# Side-chain swaps in a minibinder for ureidoglycolate hydrolase

Target, ureidoglycolate hydrolase: METKREEPRVVTLRPVEATPESFAPFGQVIAASPDGDQFGPHDAQLDLNRGIPRFYIMRLESRPLRFSTITHHASVTQCLGSIGGQDWYLGVAKPSVVDEHGGQDGGRAPVQSPAGHYYLPPDPSEVRVFRVPGAKFLKLHAGTWHAGPLFKADTLDFYNLELSDTNDVDRTTYYFKKQDGVTFVIEE

Starting binder: SAKEAAENAELEKLLAELKAKTPDGKPDIADFDIPFLDRLTKLFRKRYGVSSDFDDDEVLEEAAKV

Predicted structure:
Amino acid sequence: METKREEPRVVTLRPVEATPESFAPFGQVIAASPDGDQFGPHDAQLDLNRGIPRFYIMRLESRPLRFSTITHHASVTQCLGSIGGQDWYLGVAKPSVVDEHGGQDGGRAPVQSPAGHYYLPPDPSEVRVFRVPGAKFLKLHAGTWHAGPLFKADTLDFYNLELSDTNDVDRTTYYFKKQDGVTFVIEE
Amino acid sequence: SAKEAAENAELEKLLAELKAKTPDGKPDIADFDIPFLDRLTKLFRKRYGVSSDFDDDEVLEEAAKV
Repeated sequence: METKREEPRVVTLRPVEATPESFAPFGQVIAASPDGDQFGPHDAQLDLNRGIPRFYIMRLESRPLRFSTITHHASVTQCLGSIGGQDWYLGVAKPSVVDEHGGQDGGRAPVQSPAGHYYLPPDPSEVRVFRVPGAKFLKLHAGTWHAGPLFKADTLDFYNLELSDTNDVDRTTYYFKKQDGVTFVIEE
Repeated sequence: SAKEAAENAELEKLLAELKAKTPDGKPDIADFDIPFLDRLTKLFRKRYGVSSDFDDDEVLEEAAKV
């Protein structure tokens, strides 16, 4: 009898509104600023130096408010924002990229990614969900774990800033269902 | 290119394994080891141009249809 076919434990998460303060461990929330403001810390602080920036519109369809995997990009500060003013949701966990011998001070051991870097596995208890106001966009710290964008509409377009090869060489996925028996549901 | 041909051949083998373990066409991530999942999803996204923001569960569902 294999226990791997048992139903996963459902963890219900209530979203917090994404603000510069609430989102700070994961990245930045960028709102409109007066025209004429100089570049400053309120702007997205980008690192795109590993490669060729790719800034494009991605069309997403049917992204229900649940997830069982979470992904990070270690070598870019990705930006995401919805087009058309609709709120959307993102599951996140703090960056956990470490050196090969680092990060064992929590009982977690580093794991080597398919891209060759090391990270500490995210714990289900560290997962948070944010509601992102449609008038704002997110900049993620390099290595921030994210699941989404998720949204209530049938279709939603997003501005997406990353590198031209991010999803080829810099995509690391953690599988909560397989590794922890957990799936997440978002409820208001 | 030779690299693309090798990757396509590898993907075909991974798709065959996915389908063999998914007789109802509804794959479950729990039935596959992580190296398999990482490699299949990477090659499938590359070959078929699946949206980069599909959850890996959704990528498996799309891959099982091919």

Every structure here is predicted, and every binding outcome is computed from those structures rather than measured.

## The loop before helix 3, and helix 2

What happens with glutamate in place of the binder's Asp55, a loop residue that hydrogen-bonds to target Thr69? Predicted binding is essentially unchanged, so the starting design remains the reference, the best so far. Glu55 only grazes Thr69, a loss perhaps offset by new contacts elsewhere with target Arg171 and Thr173.

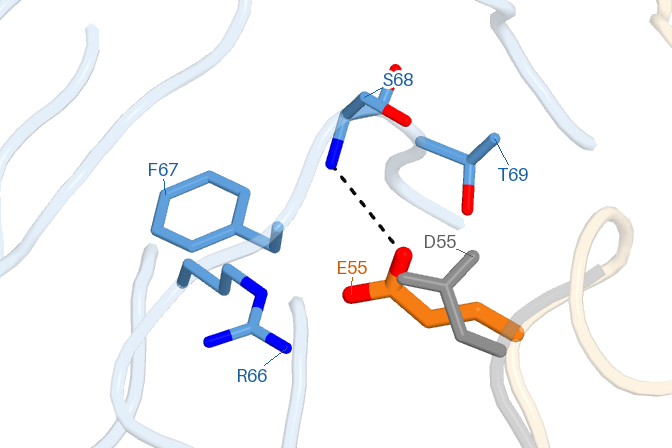
Glutamate (orange) in place of Asp55 (gray), with target Arg66, Phe67, Ser68 and Thr69 in blue. Throughout, dashed lines are the polar contacts of just the one model drawn; the discussion ignores those that don't recur across predictions.

How does glutamate fare in place of Asp53, which rests against target Leu60 and Pro149? It comes out ahead in the prediction and becomes the reference. Glu53 contacts target Met58 and Pro149, hydrogen-bonds to Gln78 and His146, and makes a backbone hydrogen bond with Arg63. Its longer reach probably outweighs the cost of approaching the target's negative Glu162.

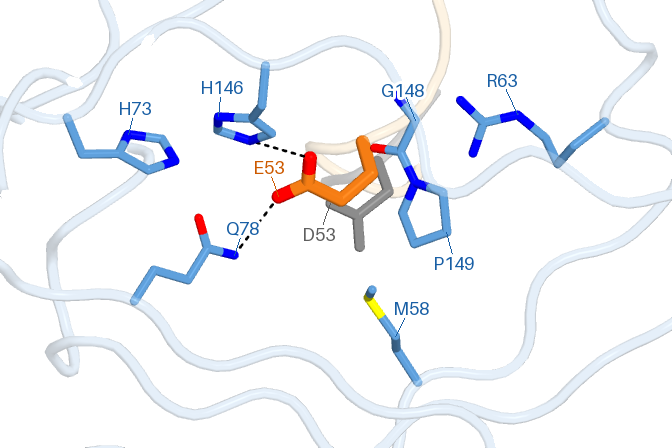
Glutamate in place of Asp53, with target Met58, Arg63, Gln78, His146 and Pro149.

In helix 2, Lys42 meets target Asp168 through packing, a salt bridge and a hydrogen bond to its backbone. What does histidine do in its place? The swap is predicted to be neutral and is not kept. His42 still touches and hydrogen-bonds to Asp168, which may make up for the missing salt bridge.

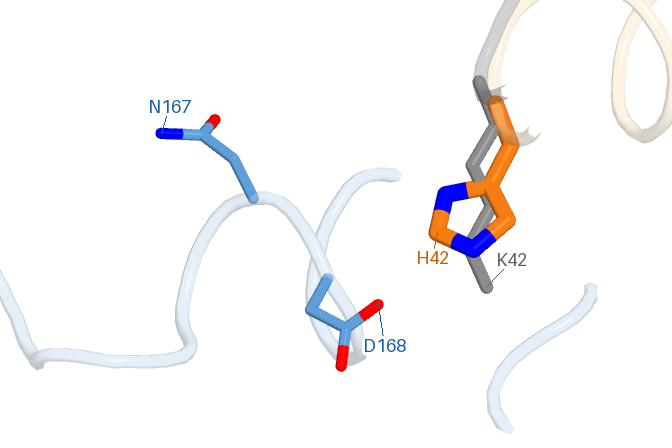
Histidine in place of Lys42, with target Asn167 and Asp168.

What about aspartate in place of the loop's Ser52, which hydrogen-bonds to target Asn167 and, through the backbone, to Arg171? The prediction is about level, and the reference stands. Asp52 makes the same contacts, so the added charge seems to matter little.

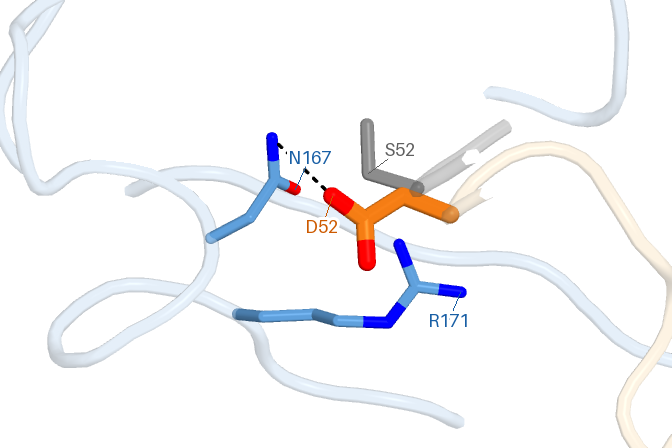
Aspartate in place of Ser52, with target Asn167 and Arg171.

## The helices facing target Tyr175 and Asp168

Ile34 in helix 2 lies against target Tyr175, Lys178 and Gln179. How does methionine do in its place? It is predicted to bind far more weakly and is dropped. The variant cannot be placed reliably on the target, so its contacts are unknown; this patch may need isoleucine's compact, branched shape.

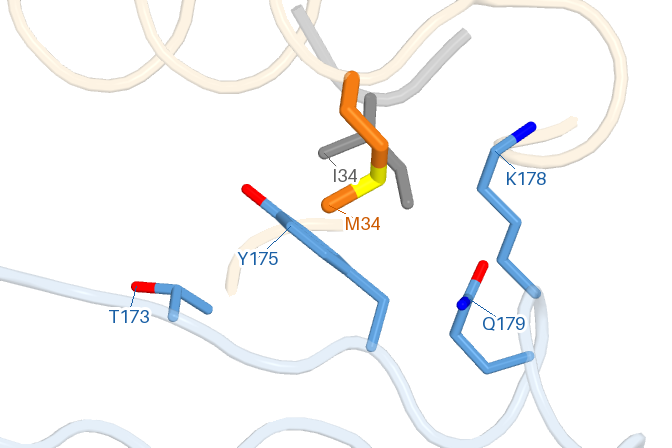
Methionine in place of Ile34, with target Tyr175, Lys178 and Gln179.

Asp56 in helix 3 forms a salt bridge with target Arg171 and both touches and hydrogen-bonds to Tyr175. What follows from lysine in its place? The variant falls far behind the reference in the prediction. No dependable binding arrangement emerges, but repulsion between lysine and Arg171 is a plausible cause.

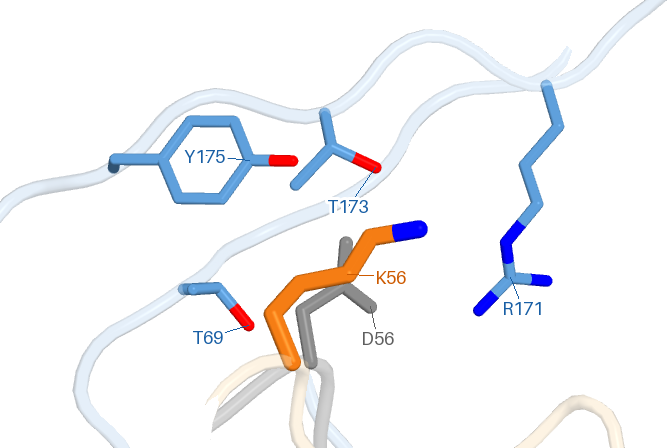
Lysine in place of Asp56, with target Thr69, Arg171 and Tyr175.

What does glutamate do in place of Lys42, the salt-bridge partner of target Asp168? It is expected to reduce affinity, so lysine stays. Glu42 hardly reaches Asp168, probably because the negative charges repel.

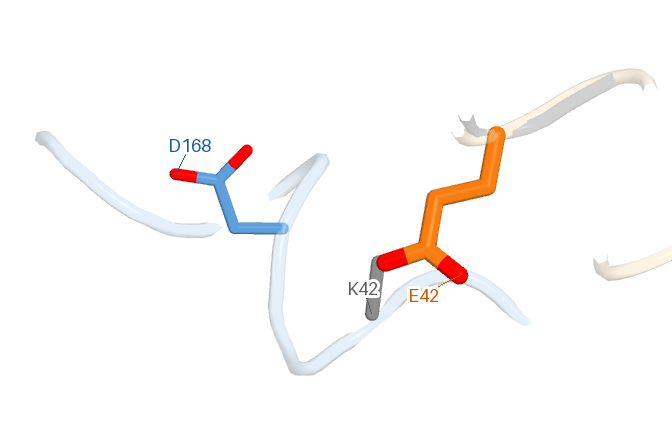
Glutamate in place of Lys42, with target Asp168.

And isoleucine in place of Asp56, with its polar links to target Arg171 and Tyr175? Predicted binding is improved, making this the reference. Ile56 nestles against target Thr69 and Tyr175. Nonpolar packing apparently repays the loss of those links, along with binder Ser52's packing against target Asn167 and binder Asp57's hydrogen bond to target Ser68.

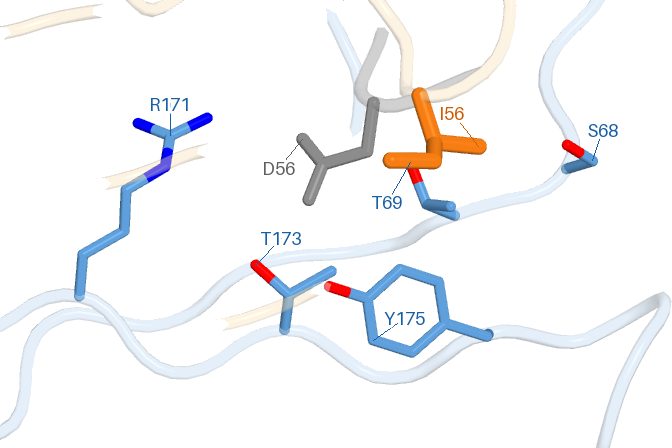
Isoleucine in place of Asp56, with target Thr69, Arg171 and Tyr175.

## Around target Lys177 and Arg5

Asp57 in helix 3 now forms a salt bridge with target Lys177. What comes of glutamine in its place? The swap is predicted to be strongly deleterious and is set aside. Gln57 finds no lasting partner, while binder Ile29 loses target Lys177 and binder Ile56 loses target Thr69. The charge pair may therefore steady neighboring contacts.

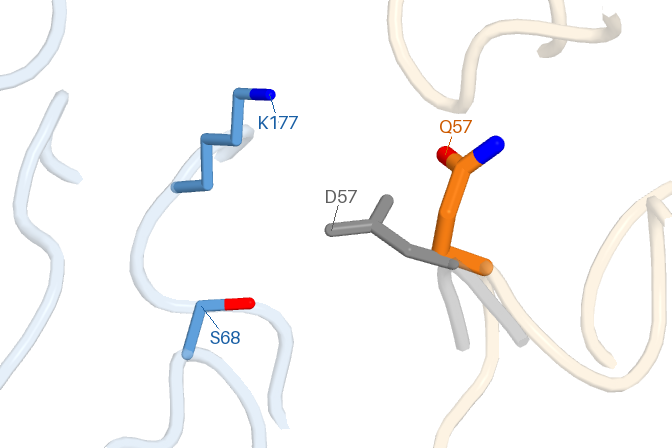
Glutamine in place of Asp57, with target Ser68 and Lys177.

How does tryptophan fare in place of Ile29, a loop residue leaning on target Lys177? Expected affinity is about the same, and isoleucine stays. Trp29 spreads across target Pro8, Lys177 and Lys178, but binder Glu53 loses touch with target Met58, so the changes may cancel.

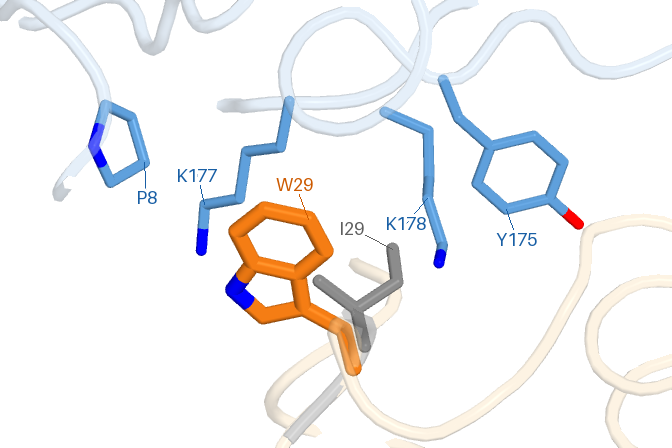
Tryptophan in place of Ile29, with target Pro8, Lys177 and Lys178.

What about glutamate in place of Asp31, which forms a salt bridge from that loop to target Arg5? This round is predicted to be neutral, leaving the reference as it is. Glu31 holds no consistent contact, suggesting that the bridge contributes little.

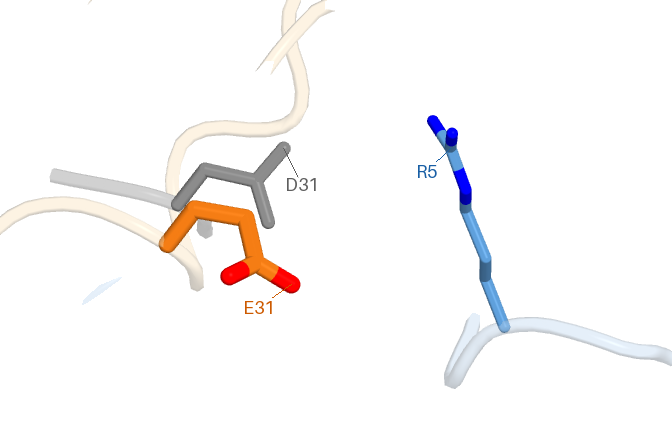
Glutamate in place of Asp31, with target Arg5.

## Around target Asp168 and Thr69

What happens with arginine in place of Lys42, which at this stage touches target Asp168 and hydrogen-bonds to its backbone? The variant is predicted to bind more tightly and becomes the reference. Arg42 forms a salt bridge with Asp168, which binder Lys46 now touches too. Arginine's broad, positive tip probably engages the carboxylate better than lysine or histidine does.

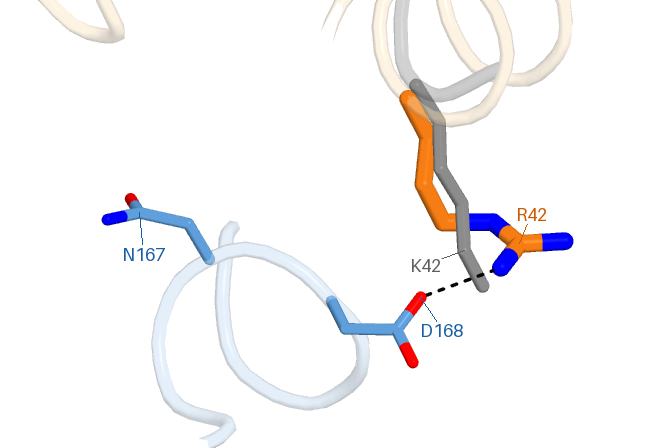
Arginine in place of Lys42, with target Asn167 and Asp168.

The loop's Asp55 now hydrogen-bonds to target Ser68 and Thr69. What does glutamine do in its place? It is expected to enhance affinity and is carried forward. Gln55 lies against target Phe67 and hydrogen-bonds to Thr69 and to the backbone of both Ser68 and Thr69. Its amide can donate hydrogen bonds, which may explain the contrast with the similarly long glutamate, though that was tried in an earlier design.

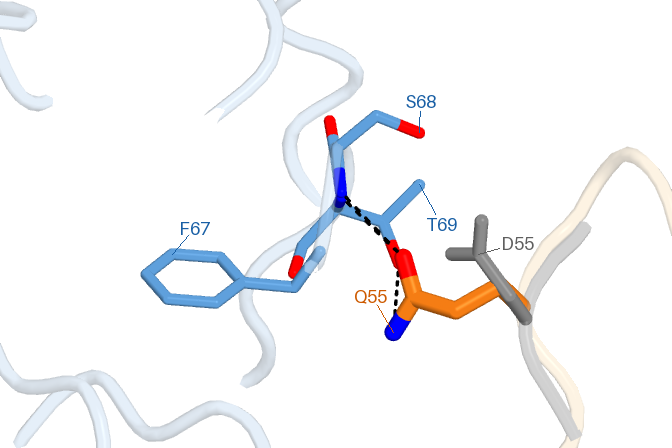
Glutamine in place of Asp55, with target Phe67, Ser68 and Thr69.

## Helix 2 and its flanking loops

How does valine do in place of Leu37, which sits against target Tyr175 from helix 2? Predicted binding is greatly reduced, so leucine stays. Val37 still touches Tyr175, so that contact alone does not explain the drop. The shorter side chain may reseat the binder, whose loops lose contacts with target Lys178, Arg63 and Ser68 while gaining others with Tyr175 and Arg5.

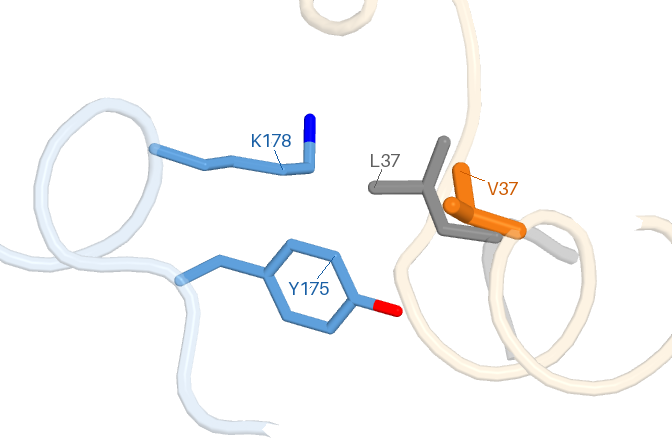
Valine in place of Leu37, with target Tyr175 and Lys178.

What follows from tyrosine in place of Gln55, which engages target Phe67, Ser68 and Thr69? It comes out far behind the reference in the prediction. Tyr55 instead meets target Arg63, Pro64 and Arg66, hydrogen-bonding to the Pro64 backbone. The binder shifts, its Ser52 losing target Arg171 and its Glu53 losing target Leu60. The ring is probably too bulky for glutamine's niche.

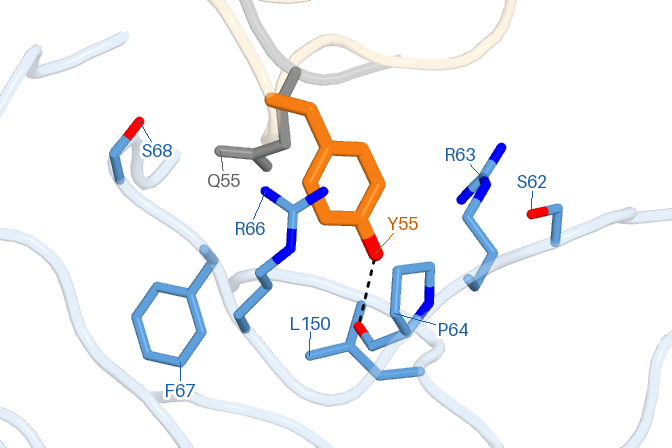
Tyrosine in place of Gln55, with target Arg63, Pro64, Arg66 and Phe67.

Asp38 in helix 2 touches target Pro114 and hydrogen-bonds to Tyr175. What about valine in its place? A large loss of affinity is predicted, and aspartate is retained. The modelled complex is too uncertain to read contacts from, but valine's side chain cannot hydrogen-bond, which may account for the loss.

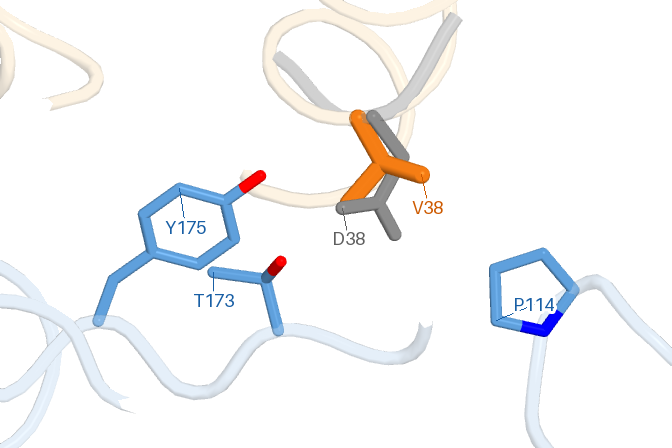
Valine in place of Asp38, overlaid on the earlier design's pose, with target Pro114, Thr173 and Tyr175.

What does glutamine do in place of Asp33, a loop residue that only brushes target Lys178? Predicted binding hardly moves, and the swap is not kept. Gln33 is just as peripheral, which probably explains the tolerance, although binder Asp31 regains its salt bridge with target Arg5.

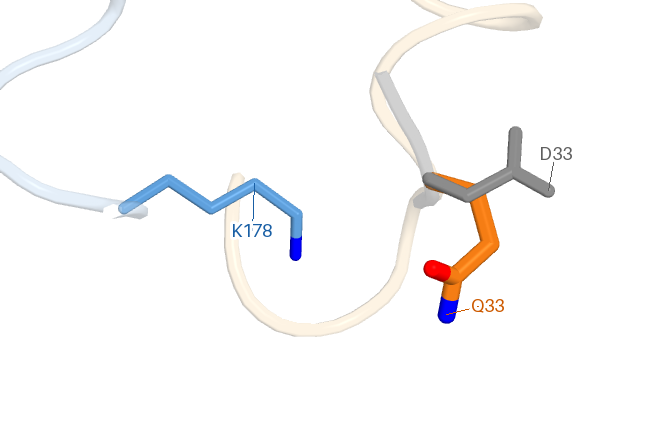
Glutamine in place of Asp33, with target Lys178.

## The whole interface

The best design in the series: SAKEAAENAELEKLLAELKAKTPDGKPDIADFDIPFLDRLTRLFRKRYGVSSEFQIDEVLEEAAKV

It carries Arg42, Glu53, Gln55 and Ile56, and is predicted to bind far more tightly than the start, through a confidently modelled interface.

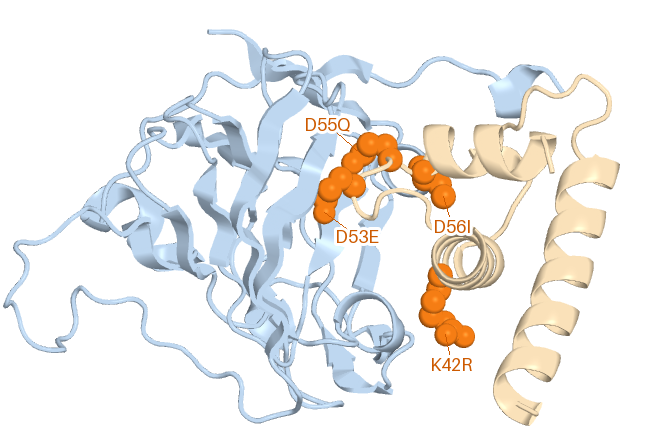
The final complex, with the target pale blue, the binder pale orange and side chains that differ from the start as orange spheres.

The predictions favor a binder that surrounds target Tyr175 with nonpolar Ile34, Leu37 and Ile56 and offers it a hydrogen bond from Asp38. They also favor complementary charges: binder Arg42 against target Asp168, and binder Asp57 against target Lys177. In the loop before helix 3, they prefer glutamate's reach at position 53 and glutamine's amide at 55. Binder positions 29, 31, 33 and 52 tolerate the swaps tried.

They disfavor a negative charge at binder position 42, a positive one at 56, loss of the carboxylate at 38 or 57, and a bulky ring at 55. Near target Tyr175, shape appears to count alongside hydrophobicity: even methionine at 34 or valine at 37 is predicted to weaken binding sharply.